Interviewer: The starting design is a nanobody against a DUF2007 domain-containing protein from Brevibacillus.

The target reads: MEKSLYFVVSWADAKQYSDALKKLGIEHIIETPEEIPSLVPGELAFVFPSLPVRIYAKVRTLFSHNGKRY

The binder reads: QVQLQESGGGLVQAGGSLRLSCTTSGFISNIKLVSWFRQAPGEEREFVGAIKASSGRTDYADSVKGRFTISRDNAKNTFYLQMNSLKTEDTAVYYCAEIQIRRDYSWGSDLKIYWGQGTQVTVSS

How does it sit?

Designer: The structures and binding effects here are all computed, so none is an experimental finding. Numbering is sequential along each chain, not by an antibody scheme.

Binder L33, S35, F37, A97 and I99 surround the target's helical W11. CDR3 follows the target strand from H28 to I30, with binder W107 and S109 making backbone hydrogen bonds to H28. CDR2 meets target loop residues E34 and P41.

Interviewer: Binder S54, in CDR2, has no stable contact. Does S54G compromise recognition of the target?

Designer: No, predicted recognition is about the same. Glycine makes no lasting contact either, and the start remains the running best.

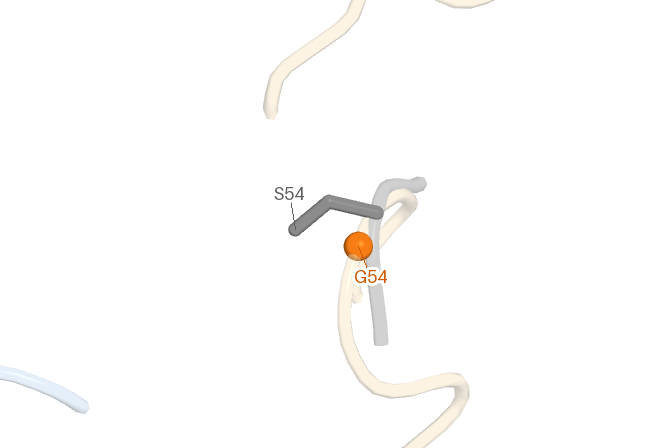
S54G, with the old side chain gray and the new orange; target residues, blue in close-ups, are too distant to appear. Each close-up shows one of several predicted models, with close polar atoms joined by dashes; the discussion ignores those that don't recur across predictions.

Interviewer: Binder V34 grazes target W11, and binder I99 packs against it. Do V34W and I99Y together improve binding?

Designer: No, they make predicted binding worse, and the design has no reliable pose. Two larger rings may crowd the space around W11, but neither mutation can be blamed alone.

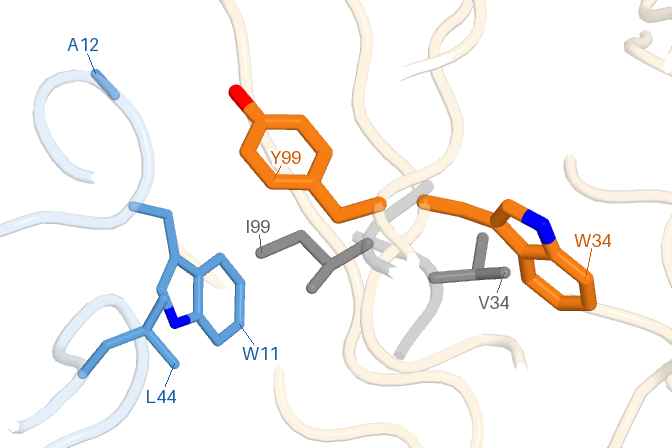
V34W and I99Y with target W11, A12 and L44.

Interviewer: Binder S109 hydrogen-bonds to the backbone of target H28 and I30, and lies against I29 and I30. What happens to affinity with S109K?

Designer: Predicted affinity falls sharply, and no dependable pose emerges. Lysine is probably too long for a position so close to the strand.

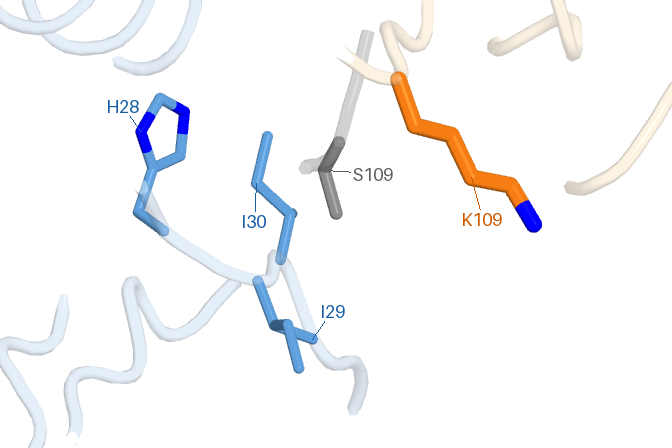
S109K laid onto the earlier pose, with target H28, I29 and I30.

Interviewer: Binder I99 rests on target W11. Is binding better after I99D, or not?

Designer: It's predicted to be far worse. The binder can't be placed with confidence, but a carboxylate beside the indole would likely give up water while supplying little hydrophobic packing.

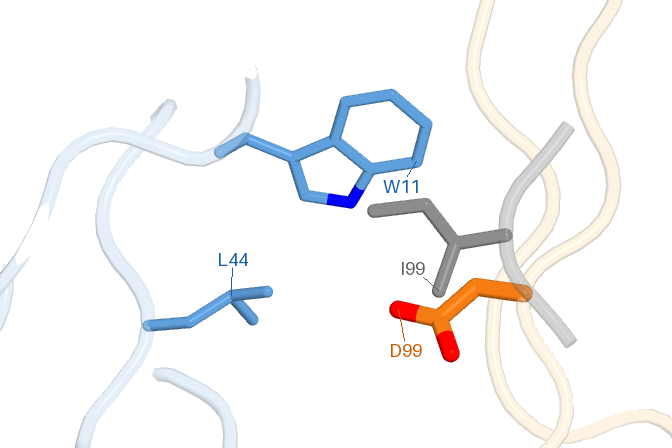
I99D with target W11 and L44.

Interviewer: Binder I113, in CDR3, only brushes target W11, A14 and K15. Does I113W do anything to binding at all?

Designer: Yes, it weakens predicted binding. The pose is uncertain, so I can only suggest that tryptophan lacks room beside the helix.

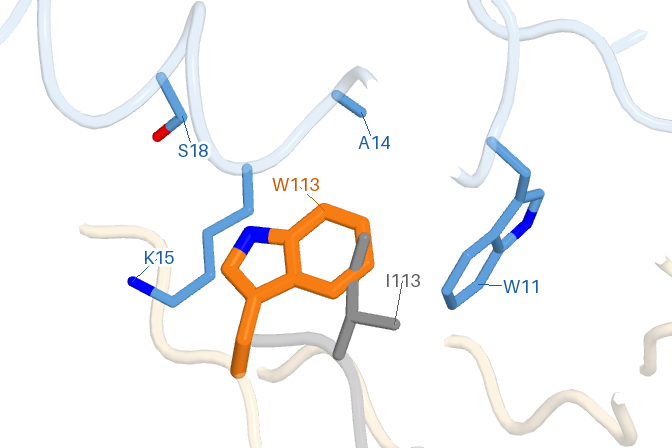
I113W with target W11, A14, K15 and S18.

Interviewer: Binder K52, in CDR2, packs against target E34 and forms a salt bridge with it. Does K52V compromise recognition?

Designer: No, predicted recognition improves, and this becomes the running best. V52 packs against target P33 and P41. Binder L33 and A50 also reach P41, and binder S54 hydrogen-bonds to E34. The binder gives up K32's salt bridge to target E35, F47's contact with P41 and L111's with target S18. A compact hydrophobic residue seems to suit the prolines well enough to outweigh those losses.

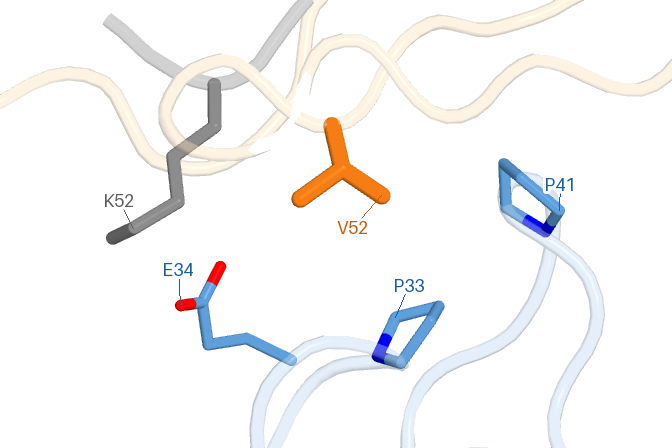
K52V with target P33, E34 and P41.

Interviewer: With binder S54 now hydrogen-bonded to target E34, does S54G improve binding?

Designer: No, it's predicted to be roughly neutral, so serine stays. Glycine only skims E34, while binder V52 gains packing there, perhaps offsetting the lost bond.

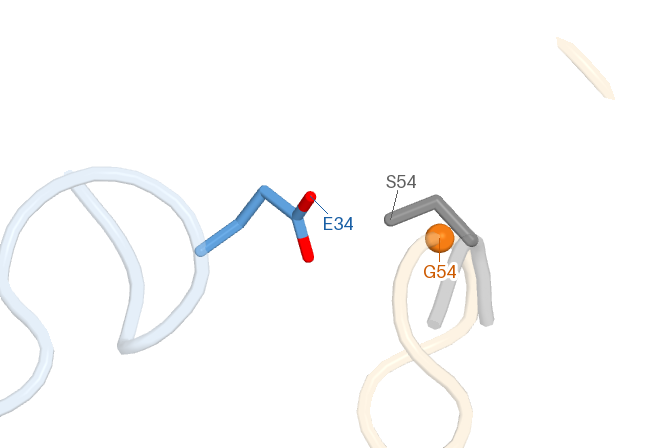
S54G with target E34.

Interviewer: Binder L111, in CDR3, touches target A14 and I30. What happens to affinity with L111K?

Designer: Computed affinity falls. Lysine keeps against I30 and hydrogen-bonds to its backbone, but leaves A14. Other contacts shift too: binder G108 takes over S109's backbone bond to target H28, and binder I101 loses I30. A charge may sit poorly between these nonpolar helix and strand residues.

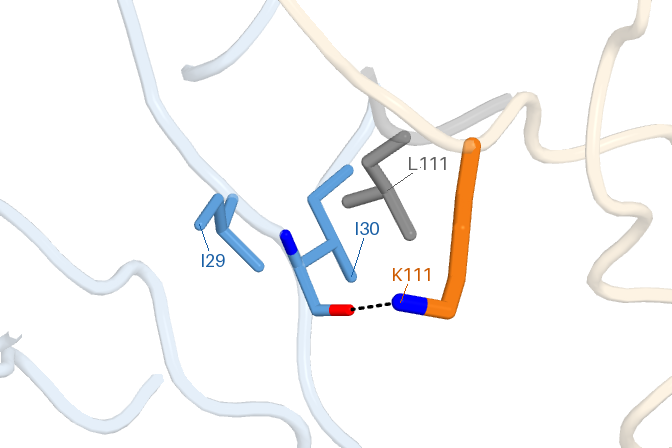
L111K, with the old binder laid onto the new pose, beside target I29 and I30.

Interviewer: Binder A97 touches target W11, and L111 again starts against target A14 and I30. Is binding better after A97T with L111M?

Designer: No, it's predicted to be worse. Both new residues keep those partners, although binder L33 loses target P41. The contacts don't clearly explain the drop or assign it to either mutation.

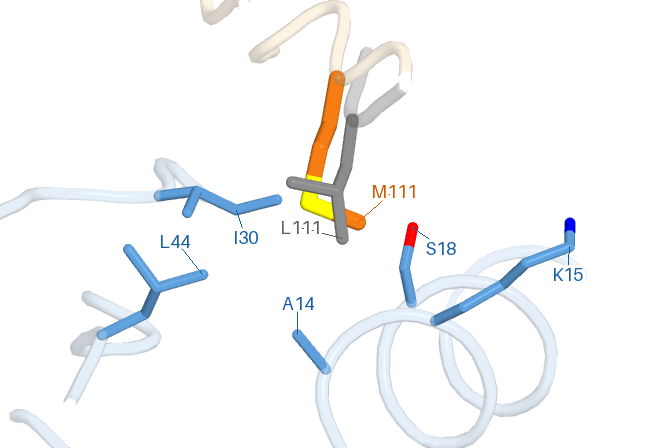
L111M with target A14, K15, S18, I30 and L44.

Interviewer: In the running best, binder I99 lies against target W11 and L44. Does I99T do anything to binding?

Designer: Yes, it weakens modelled binding. Threonine still touches W11 and adds a hydrogen bond to it, but loses L44. Together with the aspartate result, that suggests hydrophobic coverage matters more here than a polar bond.

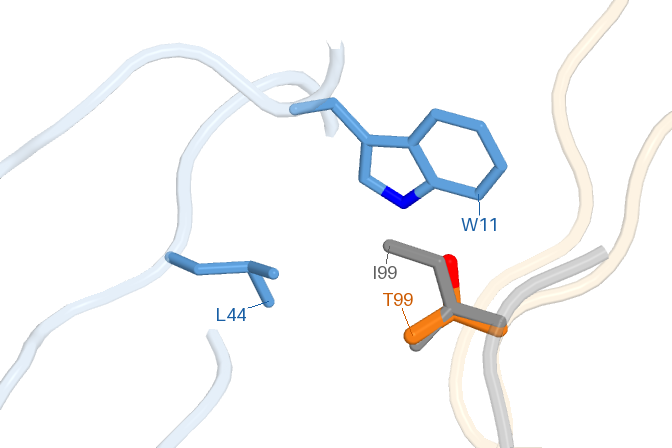
I99T with target W11 and L44.

Interviewer: Binder I51 grazes target P41, and binder D110 forms a salt bridge with target K22. Do I51D and D110Q compromise recognition?

Designer: Yes, predicted recognition suffers. D51 still grazes P41, and Q110 hardly reaches K22, though binder K32 regains its bridge to target E35. The lost charge pair could be responsible, as could a charge replacing hydrophobic I51.

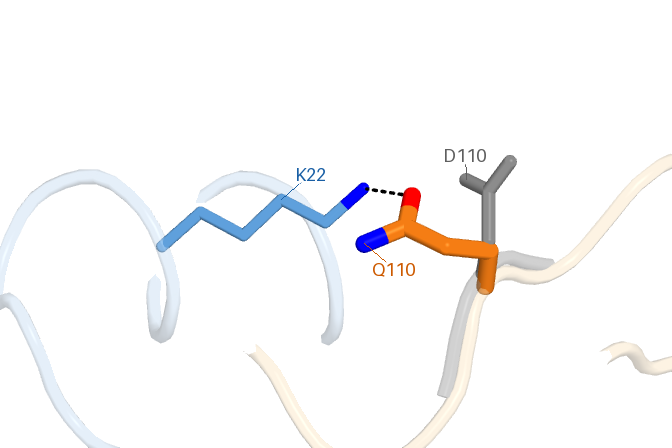
D110Q with target K22.

Interviewer: Binder V34, in CDR1, lightly touches target W11, and binder S54 bonds to target E34. What happens to affinity with V34K and S54G together?

Designer: Predicted affinity rises, and both join K52V in the running best. K34 has no stable target contact, and G54 just brushes E34. Binder V52 now packs against E34 and binder S55 gains a backbone hydrogen bond to it, while binder L111 loses target A14. S54G alone was neutral, which points to V34K or the combination, presumably acting indirectly.

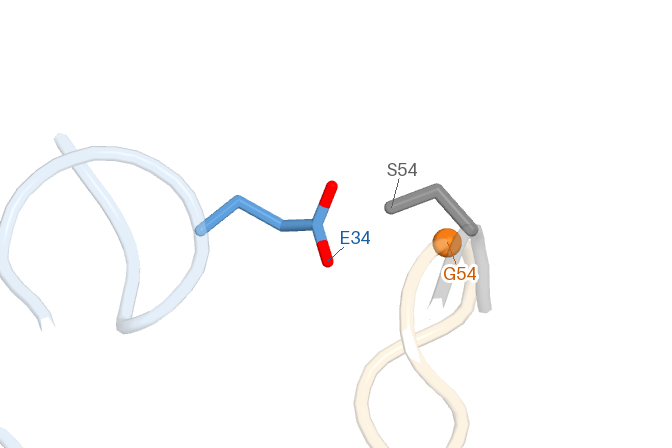
S54G with target E34.

Interviewer: Binder S55 hydrogen-bonds to target E34 through both backbone and side chain. Does S55T improve binding?

Designer: No, the prediction is roughly neutral, and serine stays. Threonine trades those bonds for packing against E34, apparently an even exchange.

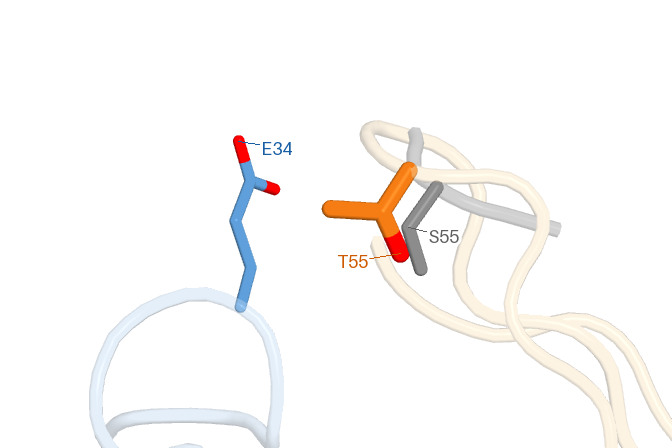
S55T with target E34.

Interviewer: Binder D59, in CDR2, lies against target V40 and P41. Is binding better after D59L, or not?

Designer: It's far worse in the prediction. Leucine touches target P33 and P41 and leaves V40. Binder F47 regains P41, among other gains, but binder L33, A50 and V52 lose target L44, P41 and P33 respectively. Leucine may displace the loop packing that its neighbors provide.

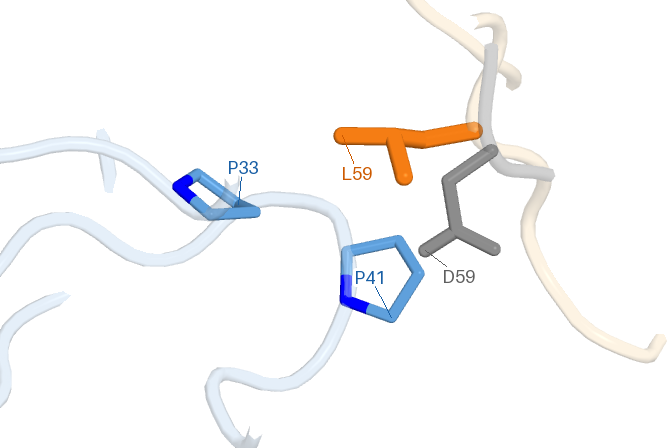
D59L, with the old binder laid onto the new pose, beside target P33 and P41.

Interviewer: Binder S109 still bonds to target H28 and I30, and binder L111 now touches target K15 and I30. Does S109W with L111Y do anything to binding?

Designer: Yes, it greatly weakens predicted binding. Y111 spreads over target A14, K15, S18 and I30 and bonds to K15's backbone. W109 lies on H28 and I29 without serine's hydrogen bonds. Disrupted strand pairing would fit the S109K result, though tyrosine may contribute.

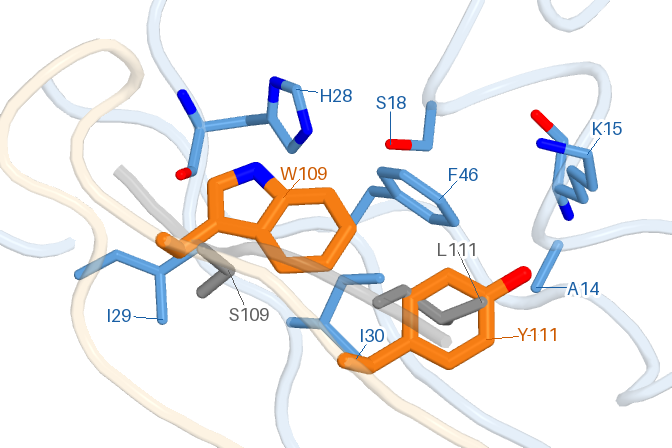
S109W and L111Y with target A14, K15, S18, H28, I29, I30 and F46.

Interviewer: Starting from those same strand contacts at binder S109, does S109A compromise recognition?

Designer: Yes, predicted recognition is compromised. Alanine keeps the packing and the backbone bond to target H28, but loses the bond to target I30's backbone. That suggests serine's hydroxyl matters as well as its size.

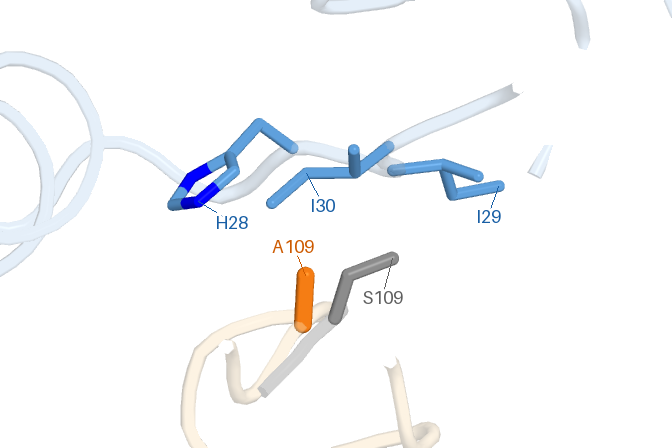
S109A with target H28, I29 and I30.

Interviewer: Binder D104, in CDR3, makes no lasting target contact. Does D104I improve binding?

Designer: Yes, predicted binding improves, making this the running best. Isoleucine has no stable contact either, but binder W107 gains packing against target E2, K3 and I29. The mutation may favor a loop shape that seats W107 better.

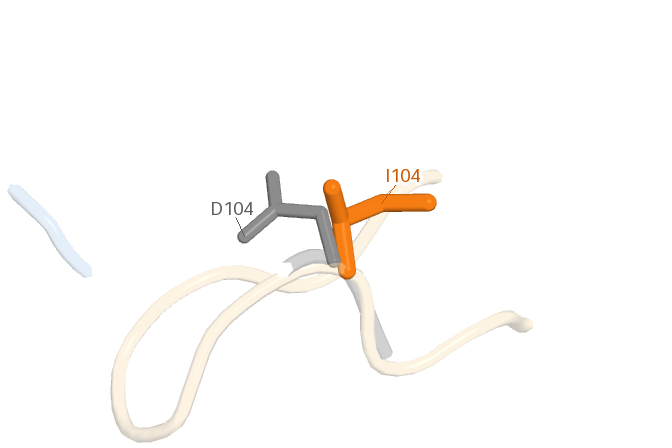
D104I, with no target residue near enough to draw.

Interviewer: Which design is best overall?

Designer: The one carrying V34K, K52V, S54G and D104I. It is predicted to bind far better than the start, with a confidently modelled interface.

Its sequence is: QVQLQESGGGLVQAGGSLRLSCTTSGFISNIKLKSWFRQAPGEEREFVGAIVAGSGRTDYADSVKGRFTISRDNAKNTFYLQMNSLKTEDTAVYYCAEIQIRRIYSWGSDLKIYWGQGTQVTVSS

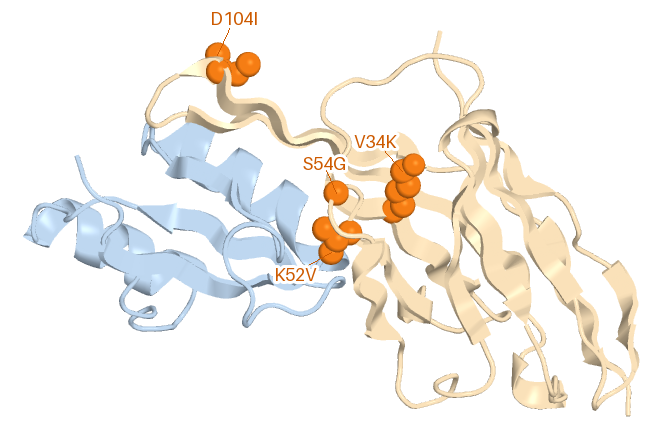
The whole final complex, target pale blue and binder pale orange, with side chains that differ from the start as orange spheres.

Interviewer: What does this target want from a binder?

Designer: The predictions favor a close, largely hydrophobic fit around target W11, supplied by binder L33, S35, F37, A97 and I99. They disfavor polar replacements for I99 and a bulky ring at binder position 113.

Along the target strand, they favor keeping binder W107's broad aromatic packing and S109's small hydroxyl-bearing side chain, with both backbones bonded to target H28. Leucine is the best-supported choice at binder 111. Binder D110 pairs with target K22, though its contribution isn't isolated.

At the target loop, they favor compact, hydrophobic valine at binder 52 against P33 and P41, and aspartate over leucine at binder 59. Binder 54 and 55 tolerate small substitutions. Finally, they favor I104 and, alongside G54, K34 in the binder, so positions without a steady contact deserve attention too, while extra contacts alone don't guarantee a better design.